Shaping a nanobody against a helical face of CHCHD7

The target is coiled-coil-helix-coiled-coil-helix domain-containing protein 7 (CHCHD7) from Polyphaga, possibly a single domain of it. The site is mostly helical, with aromatic side chains lying among polar and positively charged ones.

Target sequence: MKNKDAETLNPCLKEQEQTYKCFHENNFDKDACQLHIENYKTCKAFWNSVRSDRRRKGIYPLLPPVEEREHIKKEYLQAK

Starting nanobody (VHH): EVQLVESGGGLVQAGGSLRLSCVASGITLEGNSVAWYRQPPGNERDWVATISDGVTYYADSVKGRFTVSRDNAKNTLYLQMNSLEPEDTATYYCWDFDNVIWGQGTLVTVSS

Backbone model:
Amino acid sequence: MKNKDAETLNPCLKEQEQTYKCFHENNFDKDACQLHIENYKTCKAFWNSVRSDRRRKGIYPLLPPVEEREHIKKEYLQAK
Amino acid sequence: EVQLVESGGGLVQAGGSLRLSCVASGITLEGNSVAWYRQPPGNERDWVATISDGVTYYADSVKGRFTVSRDNAKNTLYLQMNSLEPEDTATYYCWDFDNVIWGQGTLVTVSS
Repeated sequence: MKNKDAETLNPCLKEQEQTYKCFHENNFDKDACQLHIENYKTCKAFWNSVRSDRRRKGIYPLLPPVEEREHIKKEYLQAK
Repeated sequence: EVQLVESGGGLVQAGGSLRLSCVASGITLEGNSVAWYRQPPGNERDWVATISDGVTYYADSVKGRFTVSRDNAKNTLYLQMNSLEPEDTATYYCWDFDNVIWGQGTLVTVSS
């Protein structure tokens, strides 16, 4: 149950876990993990922009269900 | 200056409870991934718990006994520790993932 709740609420869970893994393997060296940190921040920014767009359009839930996220991600990235 | 300052550590008997605090200054914790780590004497620093976007995560060894929380108005991270065991003896550190900074640590000693 708790893993479902985490993934449901955090669309960047894998990116977060990858960054924590990097820190644990590299004695918390920021420079060694910079790409993971940037990947996580980019992920957060993307899904925040998706929430904002859906709010403007009246589409709920604001954060898409887990099973729809890959499709919706492709749509937003292609709509550039 | 950016600082994380832990407090609330001390000596407690097994089965007891403590609440640790981590007060941030110079940065805002709201929206960040923030965590507790602990370093038992003579051992490496181990992850304990994380709170990120309102979701909490726990190491298996502390699930059901420890609760991490954040008070955004006070810019403070908390760790409620219940049913403490001697194996919980460690220096507890606060960590802000987004800013990559540590606090100085607070010592928790659990006696039998």

Numbering is sequential along each chain and follows no antibody scheme. The structures here are computed, so read every effect on binding as a prediction rather than a measurement.

At the start, the binder's third complementarity-determining region (CDR3) lies against target Tyr20, Phe23, Phe28 and Tyr40. CDR2 reaches target Ala6, Leu9, Leu13 and Gln16, while CDR1 hydrogen-bonds to target Tyr20 and Lys44. Each step makes one or more swaps in the parent, the best design so far.

1. S52N, in CDR2, leaves predicted binding essentially unchanged. Serine and asparagine both hydrogen-bond to target Gln16, so either small polar side chain seems able to do the job. The starting design remains the parent.

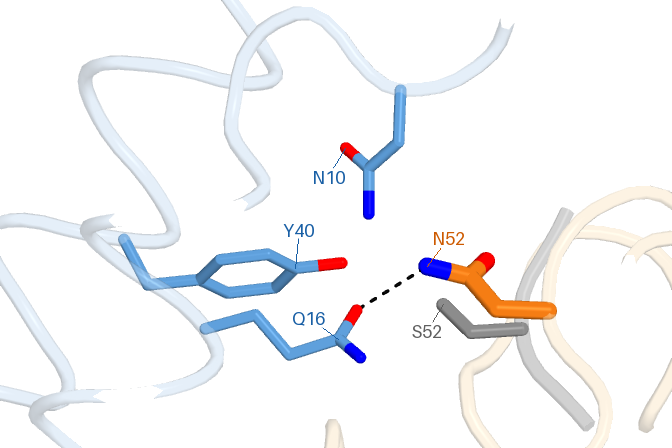
S52N, with the old side chain in gray, the new one in orange, and target Asn10, Gln16 and Tyr40 in blue. Each close-up shows one of several predicted models, with close polar atoms joined by dashes; only those that persist from model to model count as bonds in the text.

2. W95M, in CDR3, is expected to reduce affinity. The tryptophan rests against target Tyr20, Phe23 and Phe28, whereas the methionine variant cannot be placed reliably. A flexible chain is probably a poor substitute for a broad ring on this aromatic surface. The swap is dropped.

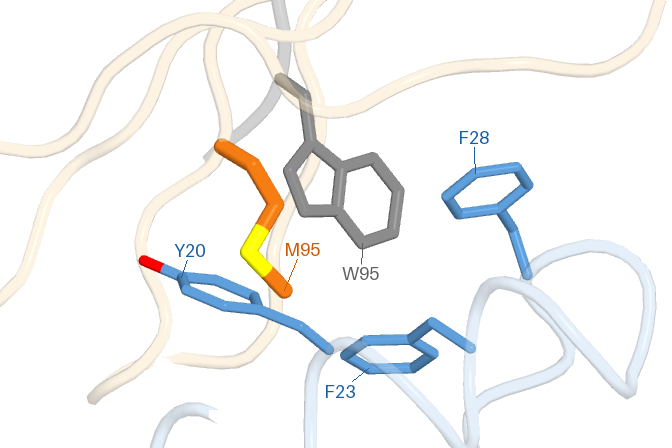
W95M beside target Tyr20, Phe23 and Phe28.

3. With F97H, also in CDR3, predicted binding is reduced. The phenylalanine sits among target Thr19, Tyr20, Phe23 and Tyr40. The variant yields no trustworthy complex, but histidine may be too polar for these surroundings. The parent stays.

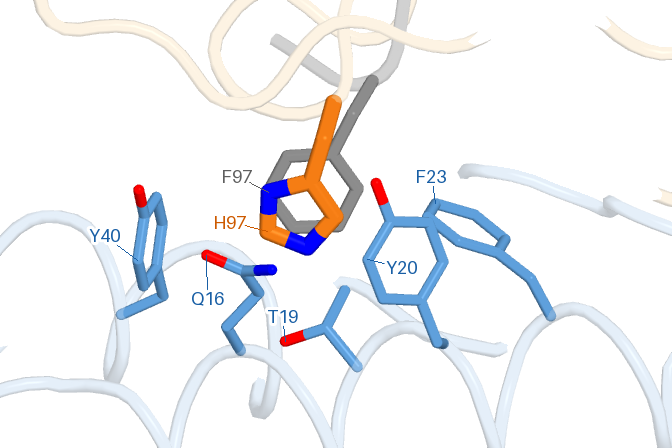
F97H among target Gln16, Thr19, Tyr20, Phe23 and Tyr40.

4. Combining W95V, F97Y and V100Y is expected to reduce affinity greatly. In the parent, all three CDR3 residues touch target Phe23, and binder Val100 also meets target Lys30. How the variant would sit is uncertain, and no single swap can be blamed. None is kept.

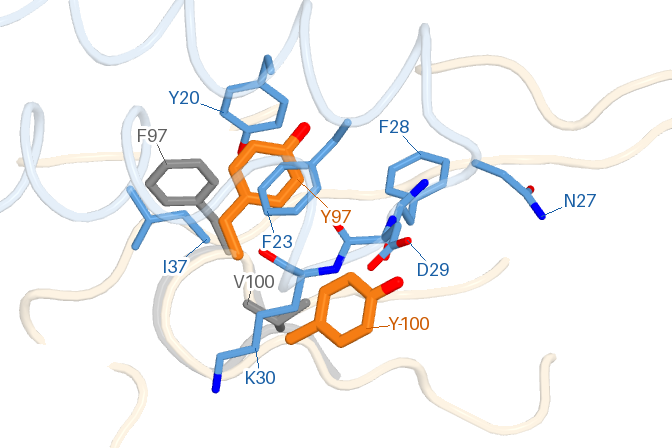
F97Y and V100Y laid onto the parent's pose, near target Tyr20, Phe23, Phe28, Lys30 and Ile37.

5. G31D, in CDR1, improves predicted binding. Position 31 keeps its hydrogen bond to target Lys44, a backbone interaction that needs no particular side chain. Elsewhere, binder Asp98 gains a backbone hydrogen bond to target Lys41. Added negative charge may suit these lysines, although the new aspartate forms no salt bridge. This variant becomes the parent.

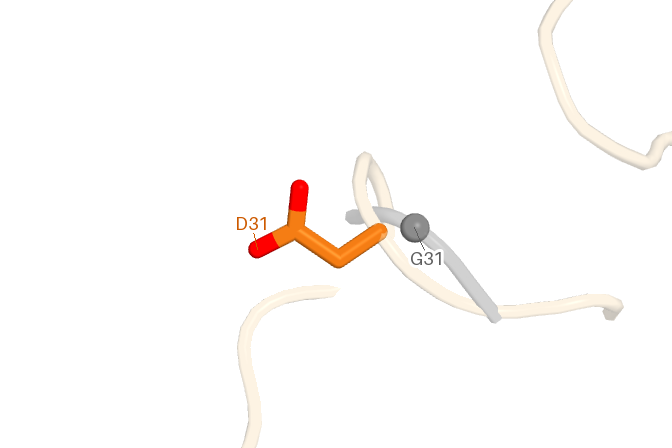
G31D, with no target residue close enough to be drawn.

6. F97L is expected to enhance affinity greatly. In the current parent the phenylalanine contacts target Thr19, Tyr20 and Tyr40; leucine keeps these and also reaches Phe23. Binder Ser33 and Ala35 now lie against target Tyr40 and Tyr20, respectively, and binder Ser52 hydrogen-bonds to that same Tyr40. A smaller side chain that is still hydrophobic apparently lets the neighboring loops settle closer. The swap is carried forward.

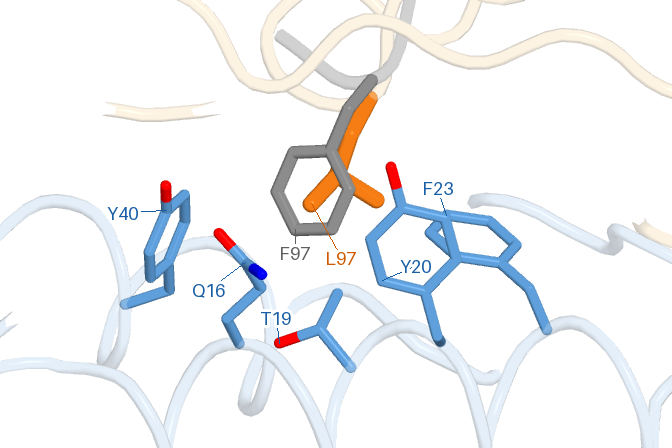
F97L among target Gln16, Thr19, Tyr20, Phe23 and Tyr40.

7. Pairing D53Y in CDR2 with L97F sharply reduces predicted binding. The aspartate only grazes target Leu9, while tyrosine covers Leu9, Asn10 and Pro11. However, position 97 trades target Phe23 for Gln16, and binder Ser33, Ala35 and Thr50 lose their packing against the target tyrosines. This resembles step 6 in reverse, though D53Y may contribute. Both are discarded.

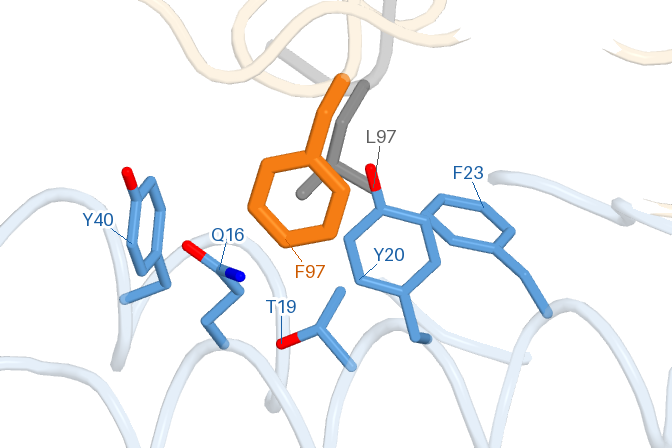
L97F with target Gln16, Thr19, Tyr20, Phe23 and Tyr40.

8. D53Q together with W95V is expected to reduce affinity substantially. Binder Asp53 has only a glancing contact with target Leu9 to lose, whereas binder Trp95 spans target Tyr20, Phe23 and Phe28. Losing the ring is the likelier cause, but there is no dependable model of the variant complex. The parent is retained.

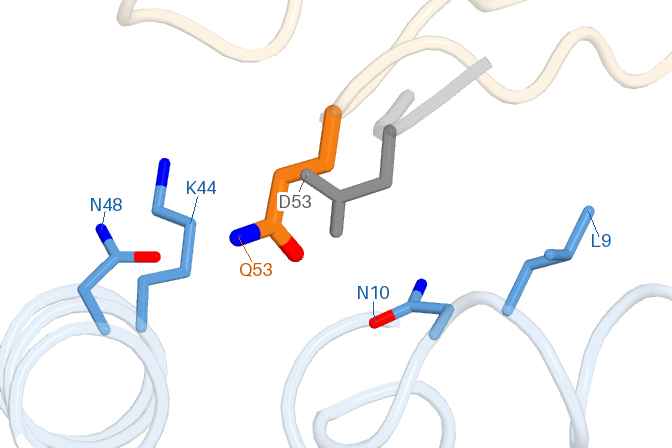
D53Q near target Leu9, Asn10, Lys44 and Asn48.

9. After V55I, in CDR2, predicted binding is about the same. Isoleucine preserves valine's contacts with target Ala6 and Leu9 and extends to Asn10. Touching more surface does not necessarily bring a benefit, and valine stays.

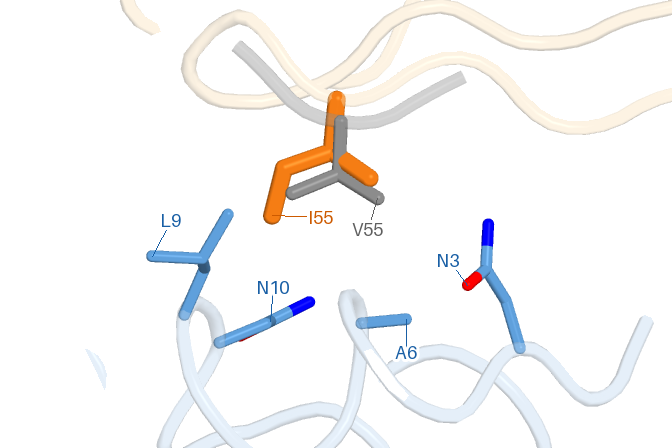
V55I beside target Asn3, Ala6, Leu9 and Asn10.

10. S33L in CDR1 and G54M in CDR2 greatly reduce predicted binding. Leucine presses against target Gln16, Tyr20 and Tyr40 but cannot make serine's hydrogen bond to Tyr20. Methionine reaches target Asn10 and Pro11, where glycine has no stable contact. Meanwhile, binder Ser52 loses its hydrogen bonds to target Gln16 and Tyr40, and binder Trp47 leaves target His24. The added packing seems not to repay the lost polar interactions. Neither swap is kept.

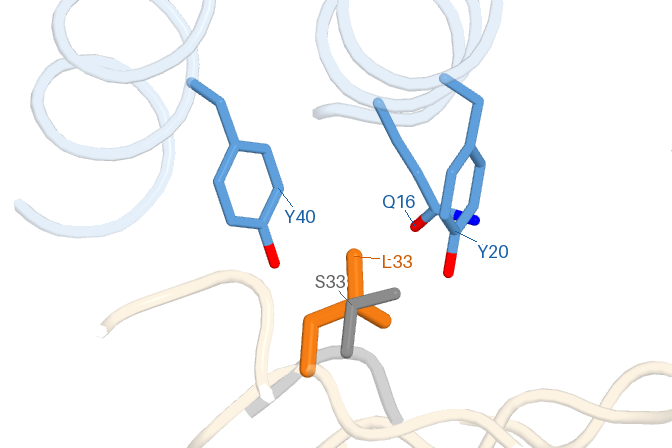
S33L against target Gln16, Tyr20 and Tyr40.

11. Together, D31G, S33D and S52N are expected to enhance affinity. Binder Asp33 keeps serine's bond to target Tyr20, adds hydrogen bonds to Gln16 and Tyr40, and forms a salt bridge with Lys44. The restored glycine retains the backbone bond to that lysine. Position 52 gives up its hydrogen bonds, binder Ala35 leaves target Tyr20, and binder Tyr57 shifts from target Leu13 to Gln16. A carboxylate plausibly suits this cluster of hydrogen-bond donors, but its effect is not isolated. All three swaps enter the parent.

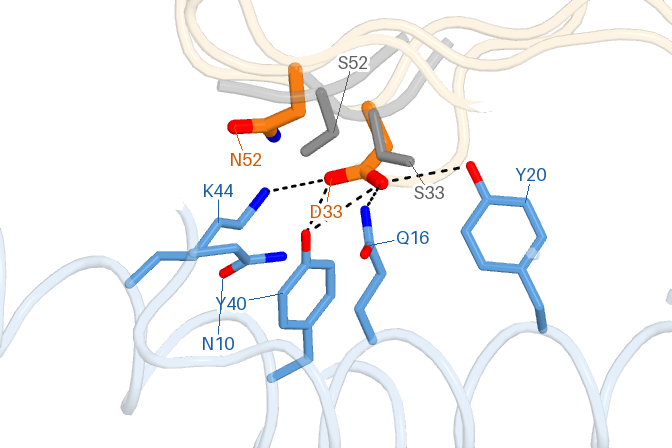
S33D and S52N with target Asn10, Gln16, Tyr20, Tyr40 and Lys44.

12. With N32D and V34L, both in CDR1, predicted binding is improved. Position 32 only brushes target Lys44 before and after, and position 34 goes from no stable contact to a faint one with target Tyr20. The benefit may be indirect: binder Ala35 returns to target Tyr20, and binder Asn52 hydrogen-bonds to target Tyr40 and Lys44, although binder Asp33 loses its salt bridge. Both swaps are carried forward.

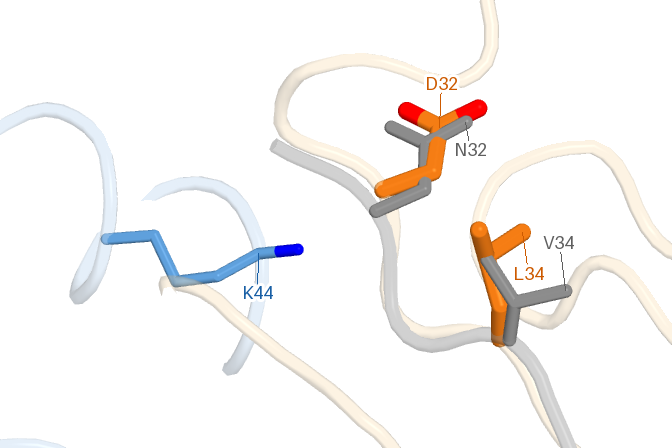
N32D and V34L near target Lys44.

13. D32G, D33N and D98R are expected to reduce affinity markedly. Glycine loses the faint contact with target Lys44. Asparagine preserves the hydrogen bonds at position 33 but not the packing against target Tyr20. In CDR3, arginine still touches target Lys41 but lacks aspartate's backbone bond to it and salt bridge to Lys44. Removing three negative charges and adding a positive one probably works against this lysine-bearing surface. The parent stands.

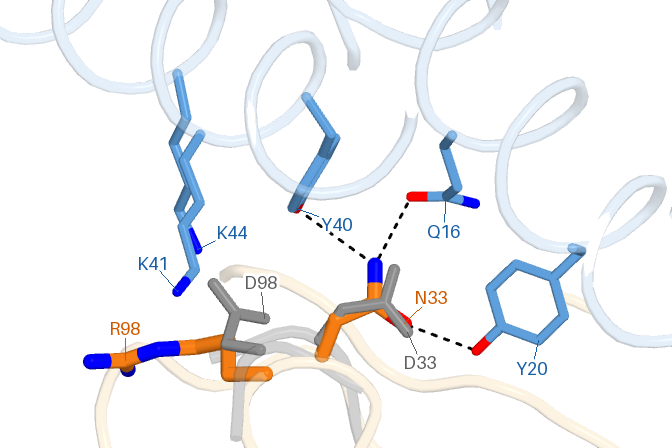
D33N and D98R with target Gln16, Tyr20, Tyr40, Lys41 and Lys44.

14. For T50R, Y57A and V100L, predicted binding is greatly reduced. In CDR2, arginine stays against target Tyr20 but loses threonine's hydrogen bond to it and contact with Met1. Alanine gives up the tyrosine's whole hold on target Met1, Ala6, Asn10 and Gln16. Leucine adds contact with target Ile37 and a backbone bond to Lys30, yet the CDR2 losses appear to dominate. All three are dropped.

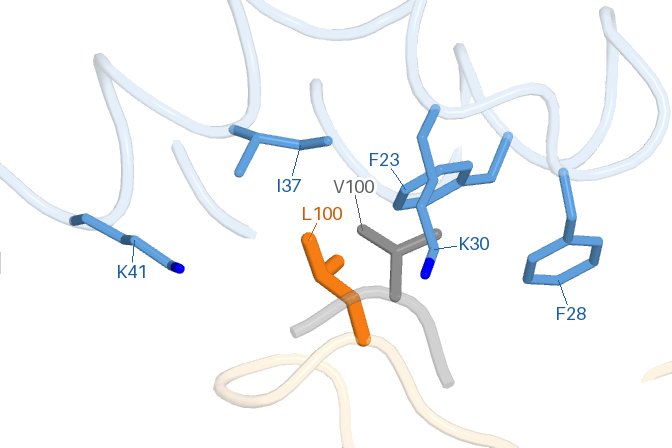
V100L near target Phe23, Phe28, Lys30, Ile37 and Lys41.

15. L34F with N52G is expected to reduce affinity sharply. Glycine removes the side chain that hydrogen-bonds to target Tyr40 and Lys44, and phenylalanine adds bulk where leucine hardly reaches target Tyr20. Either could matter, and the variant's placement is too uncertain to say more. The parent is unchanged.

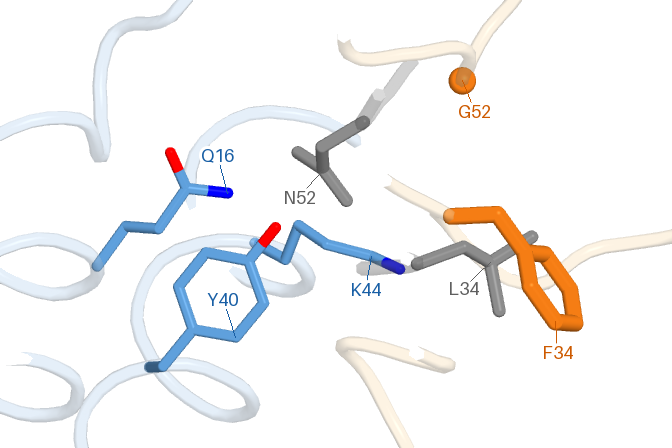
N52G and L34F with target Gln16, Tyr40 and Lys44.

16. L34R alone reduces predicted binding. Arginine loses leucine's light touch on target Tyr20 and finds no lasting partner. Binder Trp47 gains contact with that tyrosine, but binder Ala35, Asn52 and Tyr57 lose their interactions with target Tyr20, Lys44 and Met1, respectively. Position 34 may therefore help position other residues, a role poorly suited to a long, charged side chain. Leucine stays.

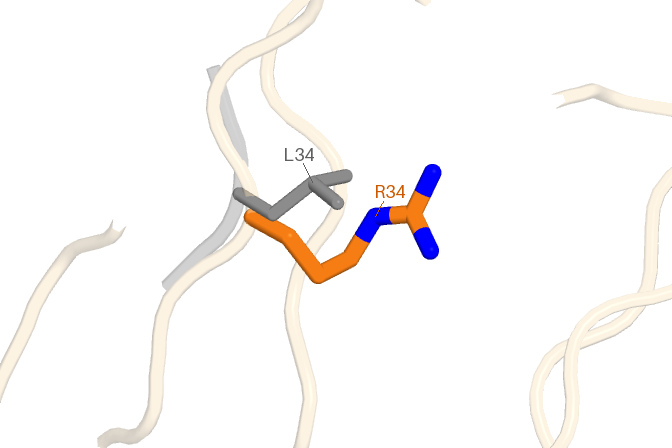
L34R, with no target residue near enough to be drawn.

17. W95L is expected to reduce affinity greatly. Tryptophan spans target Phe23 and Phe28, while leucine reaches only Phe28. The losses spread to CDR1, where Gly31 loses its bond to target Lys44, and binder Asp33 and Ala35 stop packing against target Tyr20. The large ring seems to help seat the whole binder, and it is retained.

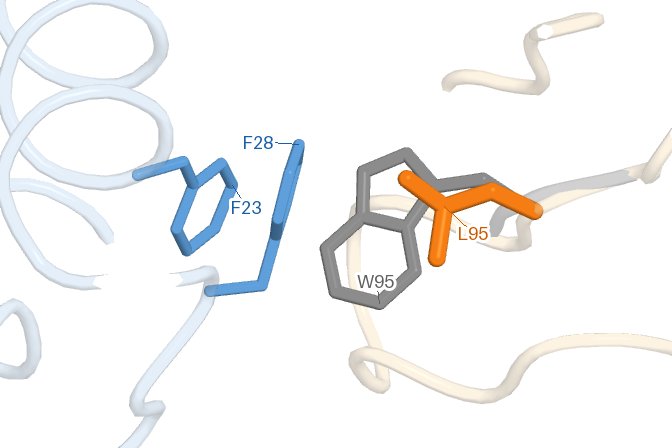
W95L beside target Phe23 and Phe28.

18. With G31E, D32N and V55N, predicted binding is much reduced. Position 31 loses its backbone bond to target Lys44, while position 32 still only skims that lysine. At position 55, hydrophobic contact with target Leu9 becomes a hydrogen bond to its backbone. Binder Asp33 regains its salt bridge but loses its hydrogen bond and packing with target Tyr20, which binder Ala35 also leaves. A displaced CDR1 is a plausible explanation, though no one swap can be singled out. None is adopted.

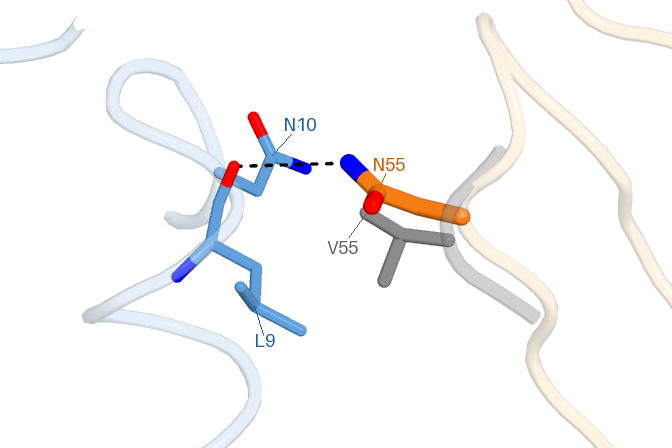
V55N beside target Leu9 and Asn10.

The best design overall comes from step 12. It carries N32D, S33D, V34L, S52N and F97L, with position 31 back to glycine, and its predicted binding is greatly improved over the start, with a confidently modeled interface.

Final sequence: EVQLVESGGGLVQAGGSLRLSCVASGITLEGDDLAWYRQPPGNERDWVATINDGVTYYADSVKGRFTVSRDNAKNTLYLQMNSLEPEDTATYYCWDLDNVIWGQGTLVTVSS

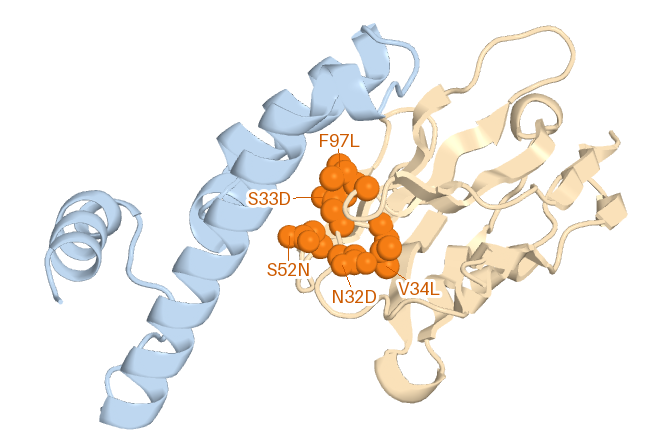
The final complex, with the target in pale blue, the binder in pale orange, and side chains that differ from the start as orange spheres.

Against the target's aromatic patch, the predictions favor hydrophobic side chains sized to each position. Binder position 95 needs a broad tryptophan across target Phe23 and Phe28, whereas position 97 does best with a compact leucine among target Thr19, Tyr20, Phe23 and Tyr40. Framework Tyr37 and Trp102 also touch target Phe28, though alternatives there are untested.

Beside that patch, the predictions favor polar and acidic partners. Binder Asp33 and Asn52 together engage target Gln16, Tyr20, Tyr40 and Lys44, while binder Asp98 and Asp53 pair with target Lys44 and Arg51, respectively. Binder Thr50 and Tyr57 combine packing with hydrogen bonds, and binder Leu34 appears to give indirect support. Most of these preferences come from combined swaps and are less certain individually.

The predictions argue against shrinking binder Trp95, putting histidine or phenylalanine at position 97, or placing arginine at 34. More tentatively, they discourage a hydrophobic residue at 33, stripping the side chain from 52 or 57, and removing negative charge near the target's lysines.